# Designing a nanobody against Dendrobium SUMO

Our target was the small ubiquitin-related modifier (SUMO) from Dendrobium.

Target sequence: MSGTNAGEEKKQDQGGTHINLKVKGQDGNELFFRIKRNTQLKKLINAYCERQSIGSDSIAFLFDGRRIGGEQTPHELEMEDGDEIDAMLHQIGG

Starting nanobody, numbered sequentially along the chain: QVQLQESGGGLVQAGGSLRLSCAASGSIFSRLIIDWDRQAPGKQRELVATIYPSGTTNYADSVKGRFTISRDNAKNTVYLQMNSLKPEDTAVYYCNAELRLSPGLFPLYWGQGTQVTVSS

A model of the two together, with the target as the first chain:
């Protein structure tokens, strides 16, 4: 028996081990992820890049205007449920 | 790559029936947990029904016995059969999905919604 999702998770404003994050591209496209607070953000970055068919080296991710790295976690960056990450094409090659 | 497209909404008389469809693109359809939510004007969004990859289903008490969720993996489509419709079922119905991609990361997918209006 798989776990029942009753929809209550989206009303959580603290304390849960998971949060919902929105990733917004420059084209206005939005992707949503539920992520554990201690999960390294490279998992989200990789999933976003695969879904958009974009190389991870071509794109930067920003939270509160600051670039985030794949080794960081939502916990370390003090992200909260409903927070937004901006995905921006990096014009300068690596 | 997963996009969800609802269809089948419309105007129906009380006591009538309507079937909503949620078509998903992509090869991962059979792994999705898919639900239907609804939201009436001025009300909180309400979970209506859920179907899991195993075929297990769950329903809100307000729709048990009247609504049936089902999936057709060959067509990448989930259906919500709504029978014995009441004016209080009037709402925008949303198809949503969650993929358990890896430990700690779950991509979420949303439909745009389809209007259901039940006239008295």
């Amino acid at each position: 028996m798989s776990g029942t999702n009753a929809g209550e998770e989206k009303k959580q404003d603290q304390g849960g081990t998971h949060i919902n994050l929105k990733v917004k591209g420059q084209d206005g496209n939005e992707l949503f992820f539920r992520i554990k607070r201690n999960t390294q953000l490279k998992k989200l970055i990789n999933a976003y890049c695969e879904r958009q068919s974009i190389g991870s080296d071509s794109i930067a991710f920003l939270f509160d205007g600051r670039r985030i790295g794949g080794e960081q976690t939502p916990h370390e960056l003090e992200m909260e449920d409903g927070d937004e990450i901006d995905a921006m094409l990096h014009q300068i090659g690596g | 790559q997963v996009q969800l497209q609802e269809s089948g909404g419309g105007l129906v008389q009380a006591g009538g029936s309507l079937r909503l469809s949620c078509a998903a693109s992509g090869s991962i359809f059979s792994r999705l947990i898919i639900d239907w939510d609804r939201q009436a004007p001025g009300k909180q969004r309400e979970l209506v029904a859920t179907i899991y990859p195993s075929g297990t289903t769950n329903y809100a008490d307000s729709v048990k016995g009247r609504f049936t969720i089902s999936r057709d993996n060959a067509k990448n489509t989930v259906y919500l059969q709504m029978n014995s419709l009441k004016p209080e079922d009037t709402a925008v119905y949303y198809c949503n999905a969650e993929l358990r991609l890896s430990p700690g990361l779950f991509p979420l997918y949303w439909g745009q919604g389809t209007q259901v209006t039940v006239s008295s």

Every structure and every shift in binding here was predicted by computation, and none was confirmed by measurement.

## The CDR3 loop

We began with R100H in the binder, and the short version was much worse predicted binding. R100 had no steady contact with the target, yet with histidine there, the binder could not be placed with confidence. The contacts did not explain this, though the arginine may have supported the loop's shape. The starting sequence remained our working design.

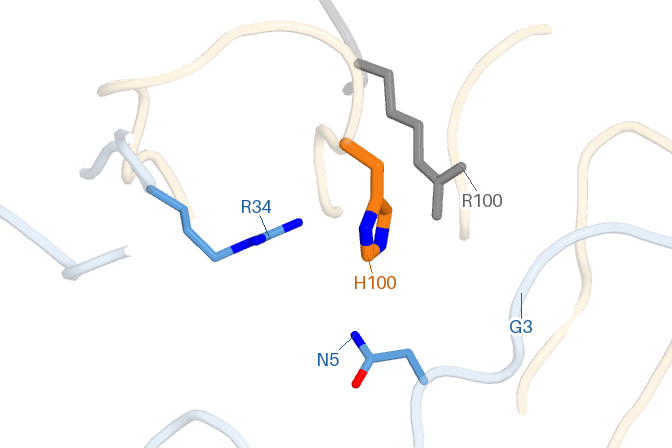
R100H near target G3, N5 and R34, overlaid on the earlier pose, with the old side chain gray, the new one orange and target residues blue. In every panel, a dashed line is a polar contact in that particular model; the text goes by what most predictions agree on, which may be fewer bonds.

Once L99D was introduced next door, the nanobody became a far weaker binder in the prediction. L99 also lacked a steady target contact, and again no reliable pose emerged. Perhaps the leucine packed within the binder itself, where a charge would be costly.

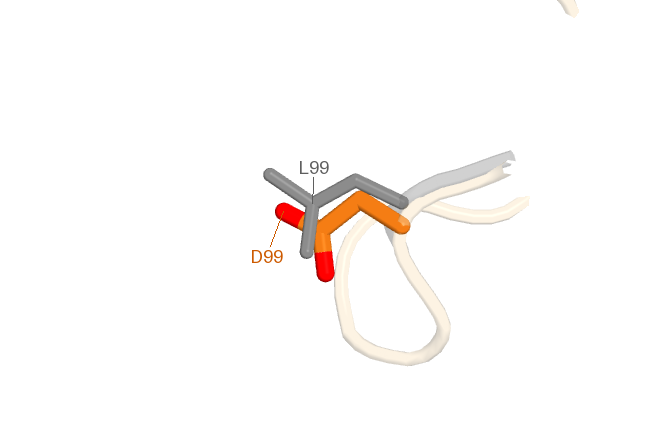
L99D overlaid on the earlier pose, with no target residue close enough to draw.

Against the working design, L105D lost on predicted binding by a wide margin. The binder's L105 had nestled among target F33, I35, K43 and L44, between a strand and a helix. The aspartate version had no dependable pose. Burying a carboxylate in that largely greasy site would mean stripping away its water, which plausibly outweighed any attraction to K43.

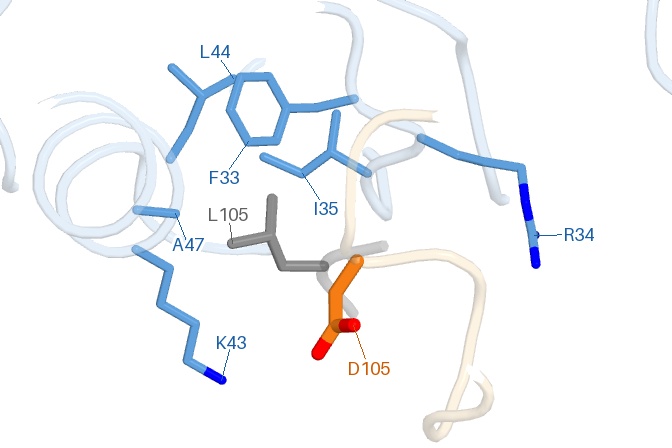
L105D overlaid on the earlier pose, among target F33, I35, K43 and L44.

The G104R variant was predicted to lose a great deal of affinity. The binder's G104 had made a backbone-to-backbone hydrogen bond with target K36, and with arginine the pose became uncertain. Glycine permits turns that other residues resist, so the loop may have needed that freedom. Arginine would also have brought positive charge toward target K36 and K43.

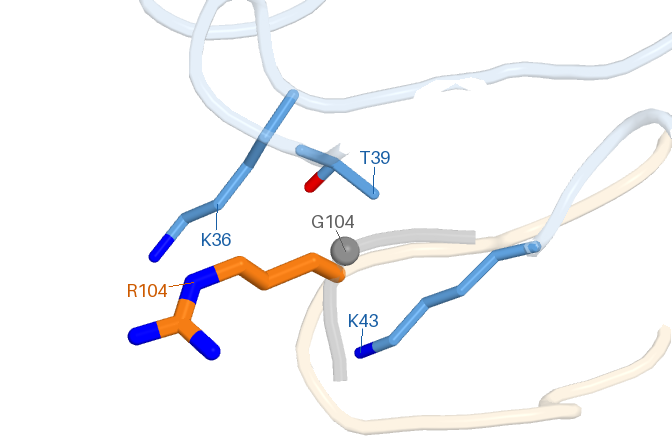
G104R overlaid on the earlier pose, near target K36, T39 and K43.

## CDR2 and the strand-facing side of CDR3

With N58H+F106H applied, predicted binding was sharply reduced. In CDR2, N58 had only grazed target T4. In CDR3, F106 had rested on target H18 and R34 and paired its backbone with R34. The variant could not be positioned reliably. A smaller, more polar ring at 106 may have packed less well, but we could not separate the two changes.

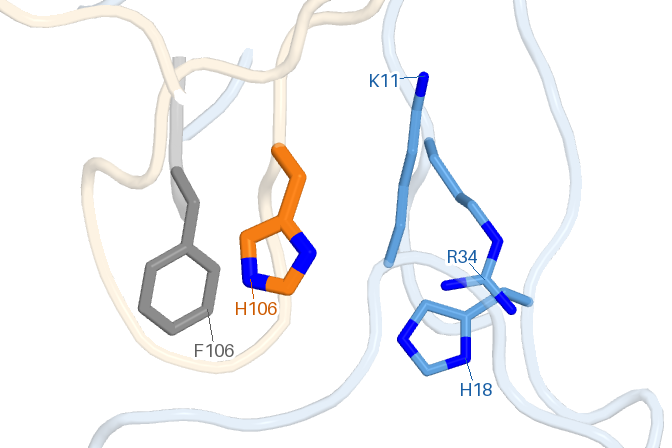
F106H beside target K11, H18 and R34.

For Y52L+L108Y+Y109R, the short version was far poorer computed binding. The binder's Y52 had touched target T4, and Y109 had leaned on target R51. Its L108 had covered target F32, F33 and R34 while bonding to the backbone of F32. No trustworthy pose remained. Crowding at 108 and repulsion between the new arginine and R51 were both possible causes.

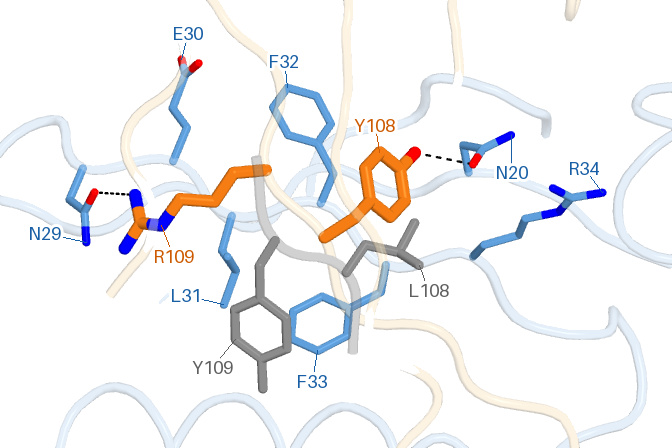
L108Y and Y109R near target N20, L31, F32, F33 and R34.

Once G104A+L105R+Y109V was introduced, the modelled binder became much weaker, with no settled pose. These changes stiffened the turn that bonded to target K36, put a charge into the site by F33 and I35, and removed the ring that lay on R51. Since 104 and 105 had each resisted a single change, either might have been enough.

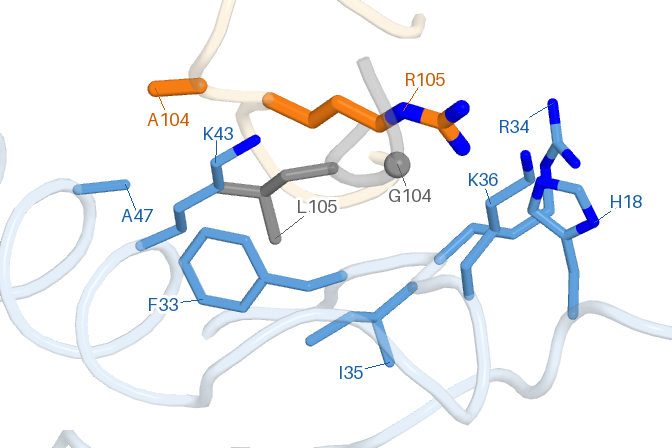
L105R and G104A overlaid on the earlier pose, near target F33, I35, K36 and K43.

Against the working design, Y52N+F106E lost heavily on modelled binding. It removed the aromatic rings that had met target T4 and target H18 and R34, respectively. Glutamate might have been expected to pair with R34, but the model offered no convincing arrangement. Lost packing was a reasonable suspect at either position.

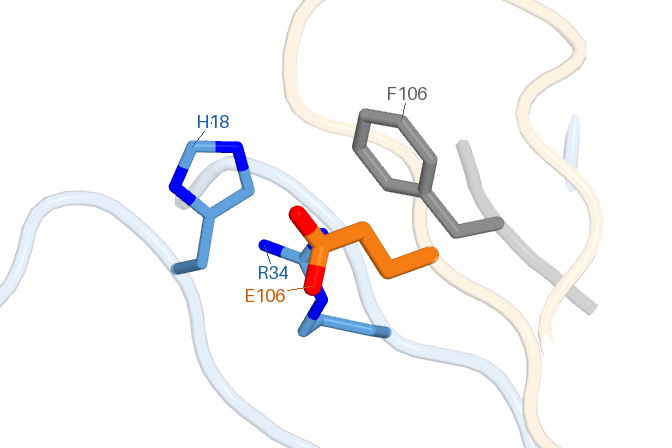
F106E overlaid on the earlier pose, beside target H18 and R34.

The T56S variant was predicted to gain affinity, and it became the working design. Neither threonine nor serine at this CDR2 position held a steady target contact. The pose shifted when the methyl group was removed, but no contact at 56 accounted for the gain.

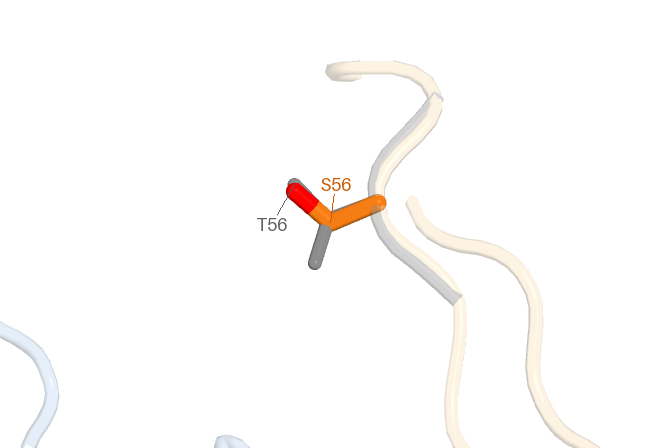
T56S with the old binder overlaid on the new pose, and no target residue close enough to draw.

With L101F+S102R+F106Y applied, binding was expected to fall steeply. The binder's L101 and S102 had only brushed A47 and K43 on the target helix, while F106 had lain against target R34. All three side chains grew, and the pose could no longer be trusted. There may have been too little room, or arginine may have repelled K43, but no single change was isolated.

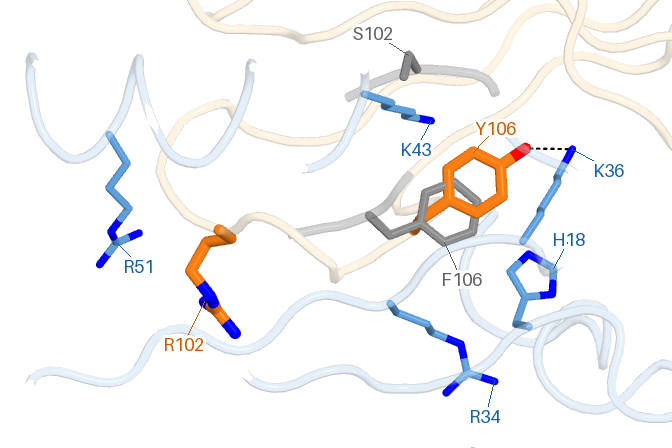
F106Y and S102R near target H18, R34, K36 and K43.

## The target's strand, helix and N-terminal loop

The short version for S56A+N58Y+P107L was better predicted binding, and we carried all three forward. Binder position 56 still had no steady contact, but Y58 now reached target Q12, where asparagine had held nothing. P107 had touched only target F33, whereas leucine spanned L31, F33 and R51.

The neighbours adjusted too. Binder Y52 gained packing on target E8, L101 on F33, and L108 on N20, while binder F106 left H18 and Y109 stopped packing on R51. Broader coverage around F33 and a new hold on the N-terminal loop could each have helped.

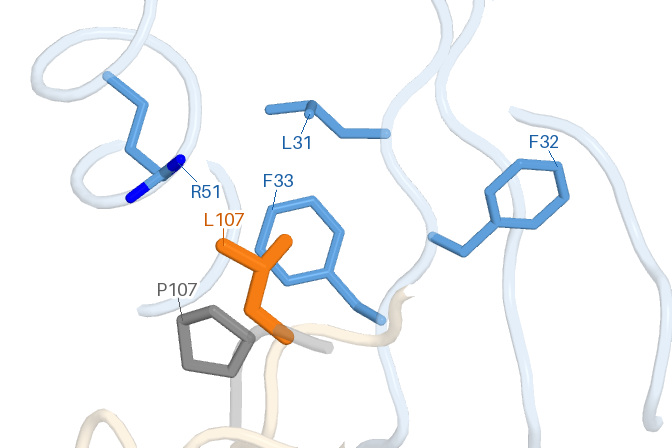
P107L beside target L31, F32, F33 and R51.

Once Y58I+L107H+Y109R was introduced, the nanobody was predicted to be a far weaker binder. I58 still packed on target Q12. H107 kept target F33 and R51 and even hydrogen-bonded to R51, but it lost L31. Binder Y109 had retained a hydrogen bond to R51, whereas arginine found no steady partner. The pose moved, and binder Y52 lost contact with target E9. The new hydrogen bond apparently could not cover these losses.

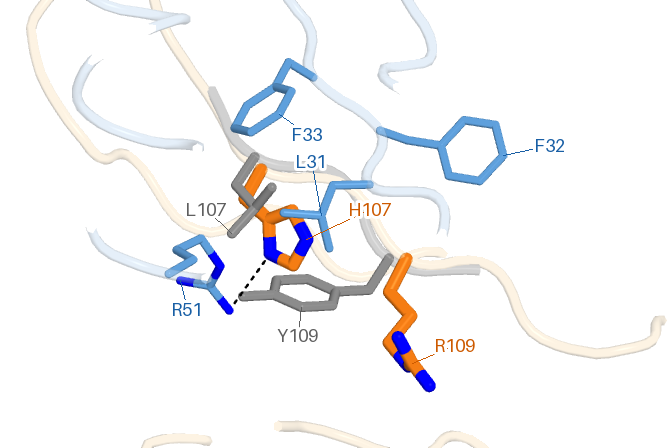
L107H and Y109R near target L31, F32, F33 and R51.

Against the working design, Y58Q+L105Y+Y109W fell far behind on computed binding. It altered the residues that had packed on target Q12, filled the site between F33 and L44, and hydrogen-bonded to R51. No credible pose was found. Tyrosine may have been too bulky for leucine's place at 105, though the other changes could also have mattered.

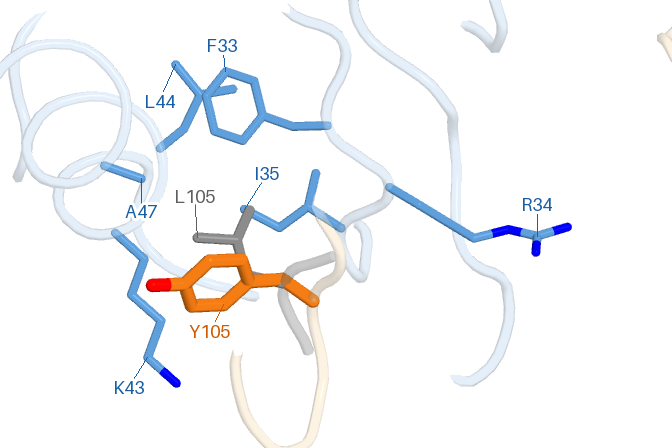
L105Y among target F33, I35, K43, L44 and A47.

The S54D+F106Y variant was predicted to gain affinity and became the working design. In CDR2, S54 had hydrogen-bonded to target E8, while aspartate made no steady contact, and binder Y52 lost its packing on E9. Y106, however, kept phenylalanine's packing and backbone bond with target R34 and added a hydrogen bond to E9.

The tyrosine hydroxyl offered a plausible explanation, although it was never tested alone. F106Y had also appeared in the earlier variant with L101F and S102R, so that predicted loss probably owed more to its companions or its different background.

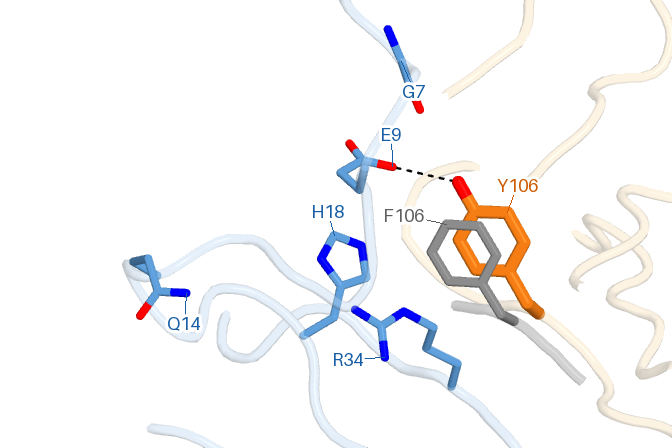
F106Y near target E9, Q14, H18 and R34.

## Around the target's lysines and arginines

With Y52G+Y58N+E98D applied, predicted binding was reduced. The binder's Y52 had packed on target E8 and K10, and Y58 on K10 and Q12. Glycine held nothing steadily, and asparagine merely grazed target G7. Binder E98, which originally paired with target R34, had by now formed a salt bridge with K11, whereas D98 paired with K10 and R34.

As the pose shifted, binder D35 switched its salt bridge from K11 to K10, and binder T50 met G7. The charges thus found new partners, but these seemingly did not compensate for losing the tyrosine surfaces.

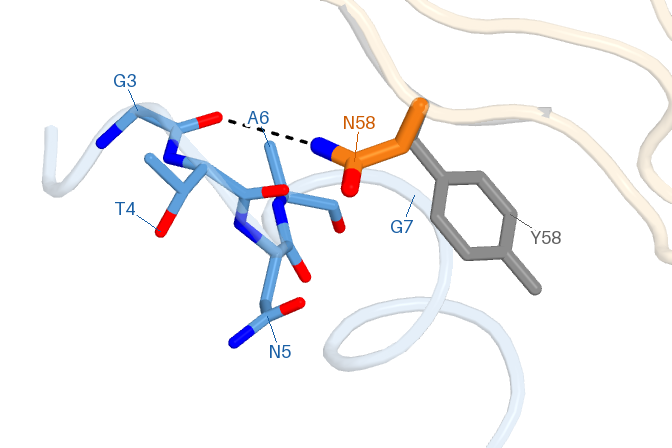
Y58N near target T4, N5, A6 and G7, with the old binder overlaid on the new pose.

For D35T+Y52F+P103V, the short version was that binding was predicted to be much weaker. In CDR1, threonine gave up aspartate's salt bridge to target K11, instead packing on and hydrogen-bonding to K10. The pose shifted, and F52 lay on target T4 and A6 rather than E8 and K10. V103 kept proline's backbone bond to target K43. A disturbed grip on the N-terminal loop may have been responsible, although losing proline's rigidity could have contributed.

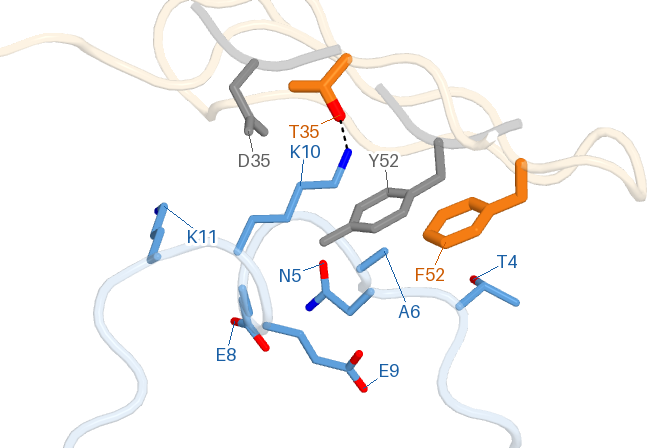
Y52F and D35T near target T4, A6, E8, K10 and K11.

Once L108E was introduced, the modelled binder became far weaker. Glutamate kept the backbone bond to target F32 and the packing on F32 and R34, and it added a salt bridge with R34. However, it lost leucine's contacts with target N20 and F33. This single change suggested that nonpolar coverage of the strand was worth more here than an ion pair.

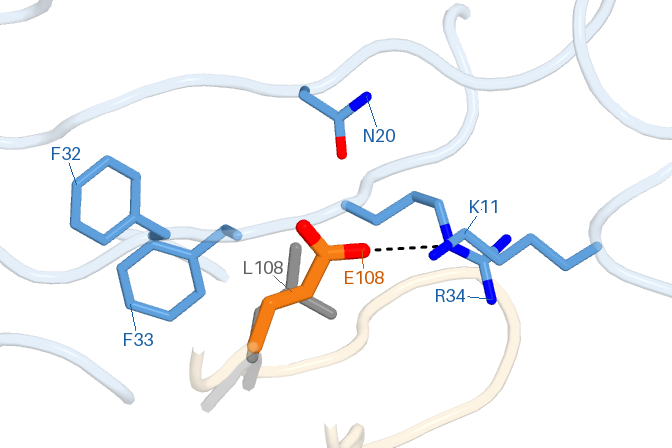
L108E beside target N20, F32, F33 and R34.

## What the predictions favored

The best design overall carried S54D+T56A+N58Y+F106Y+P107L. It had a confidently modelled interface and was predicted to bind far better than the starting nanobody.

Final sequence: QVQLQESGGGLVQAGGSLRLSCAASGSIFSRLIIDWDRQAPGKQRELVATIYPDGATYYADSVKGRFTISRDNAKNTVYLQMNSLKPEDTAVYYCNAELRLSPGLYLLYWGQGTQVTVSS

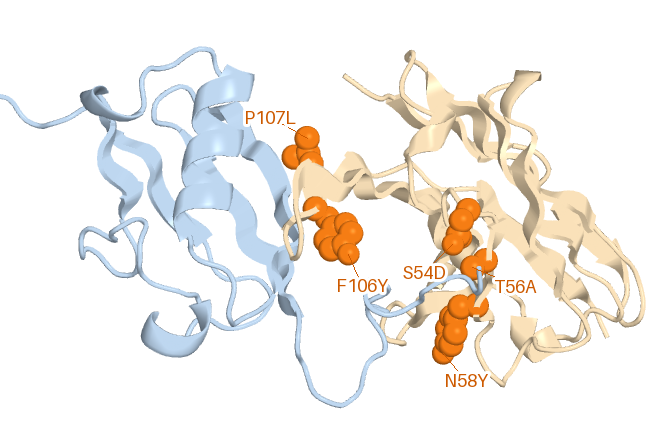
The whole final complex, with the target pale blue, the binder pale orange and side chains that differ from the start as orange spheres.

The predictions favored a CDR3 laid along the target's strand, with backbone hydrogen bonds from binder positions 103, 104, 106 and 108 to target K43, K36, R34 and F32, respectively. They favored glycine at 104 and leucine at both 105 and 108, where single changes to charged residues caused large predicted losses. Binder L101, L107 and framework W110 extended the nonpolar cover over target L31, F32 and F33. At 106, the preferred residue was tyrosine, able to rest on target R34 and reach E9.

On the target's N-terminal loop, the models favored binder tyrosines at 52 and 58 against E8, K10 and Q12, with binder L47 also on Q12 and the acidic D35 and E98 paired with K11. That advice was less certain, because these contacts moved between models and the changes came in groups.

The predictions argued against putting charge into the hydrophobic core of the interface, or trading broad packing for a lone polar bond. They also cautioned against treating binder L99 and R100 as free to change simply because they made no steady contact with the target.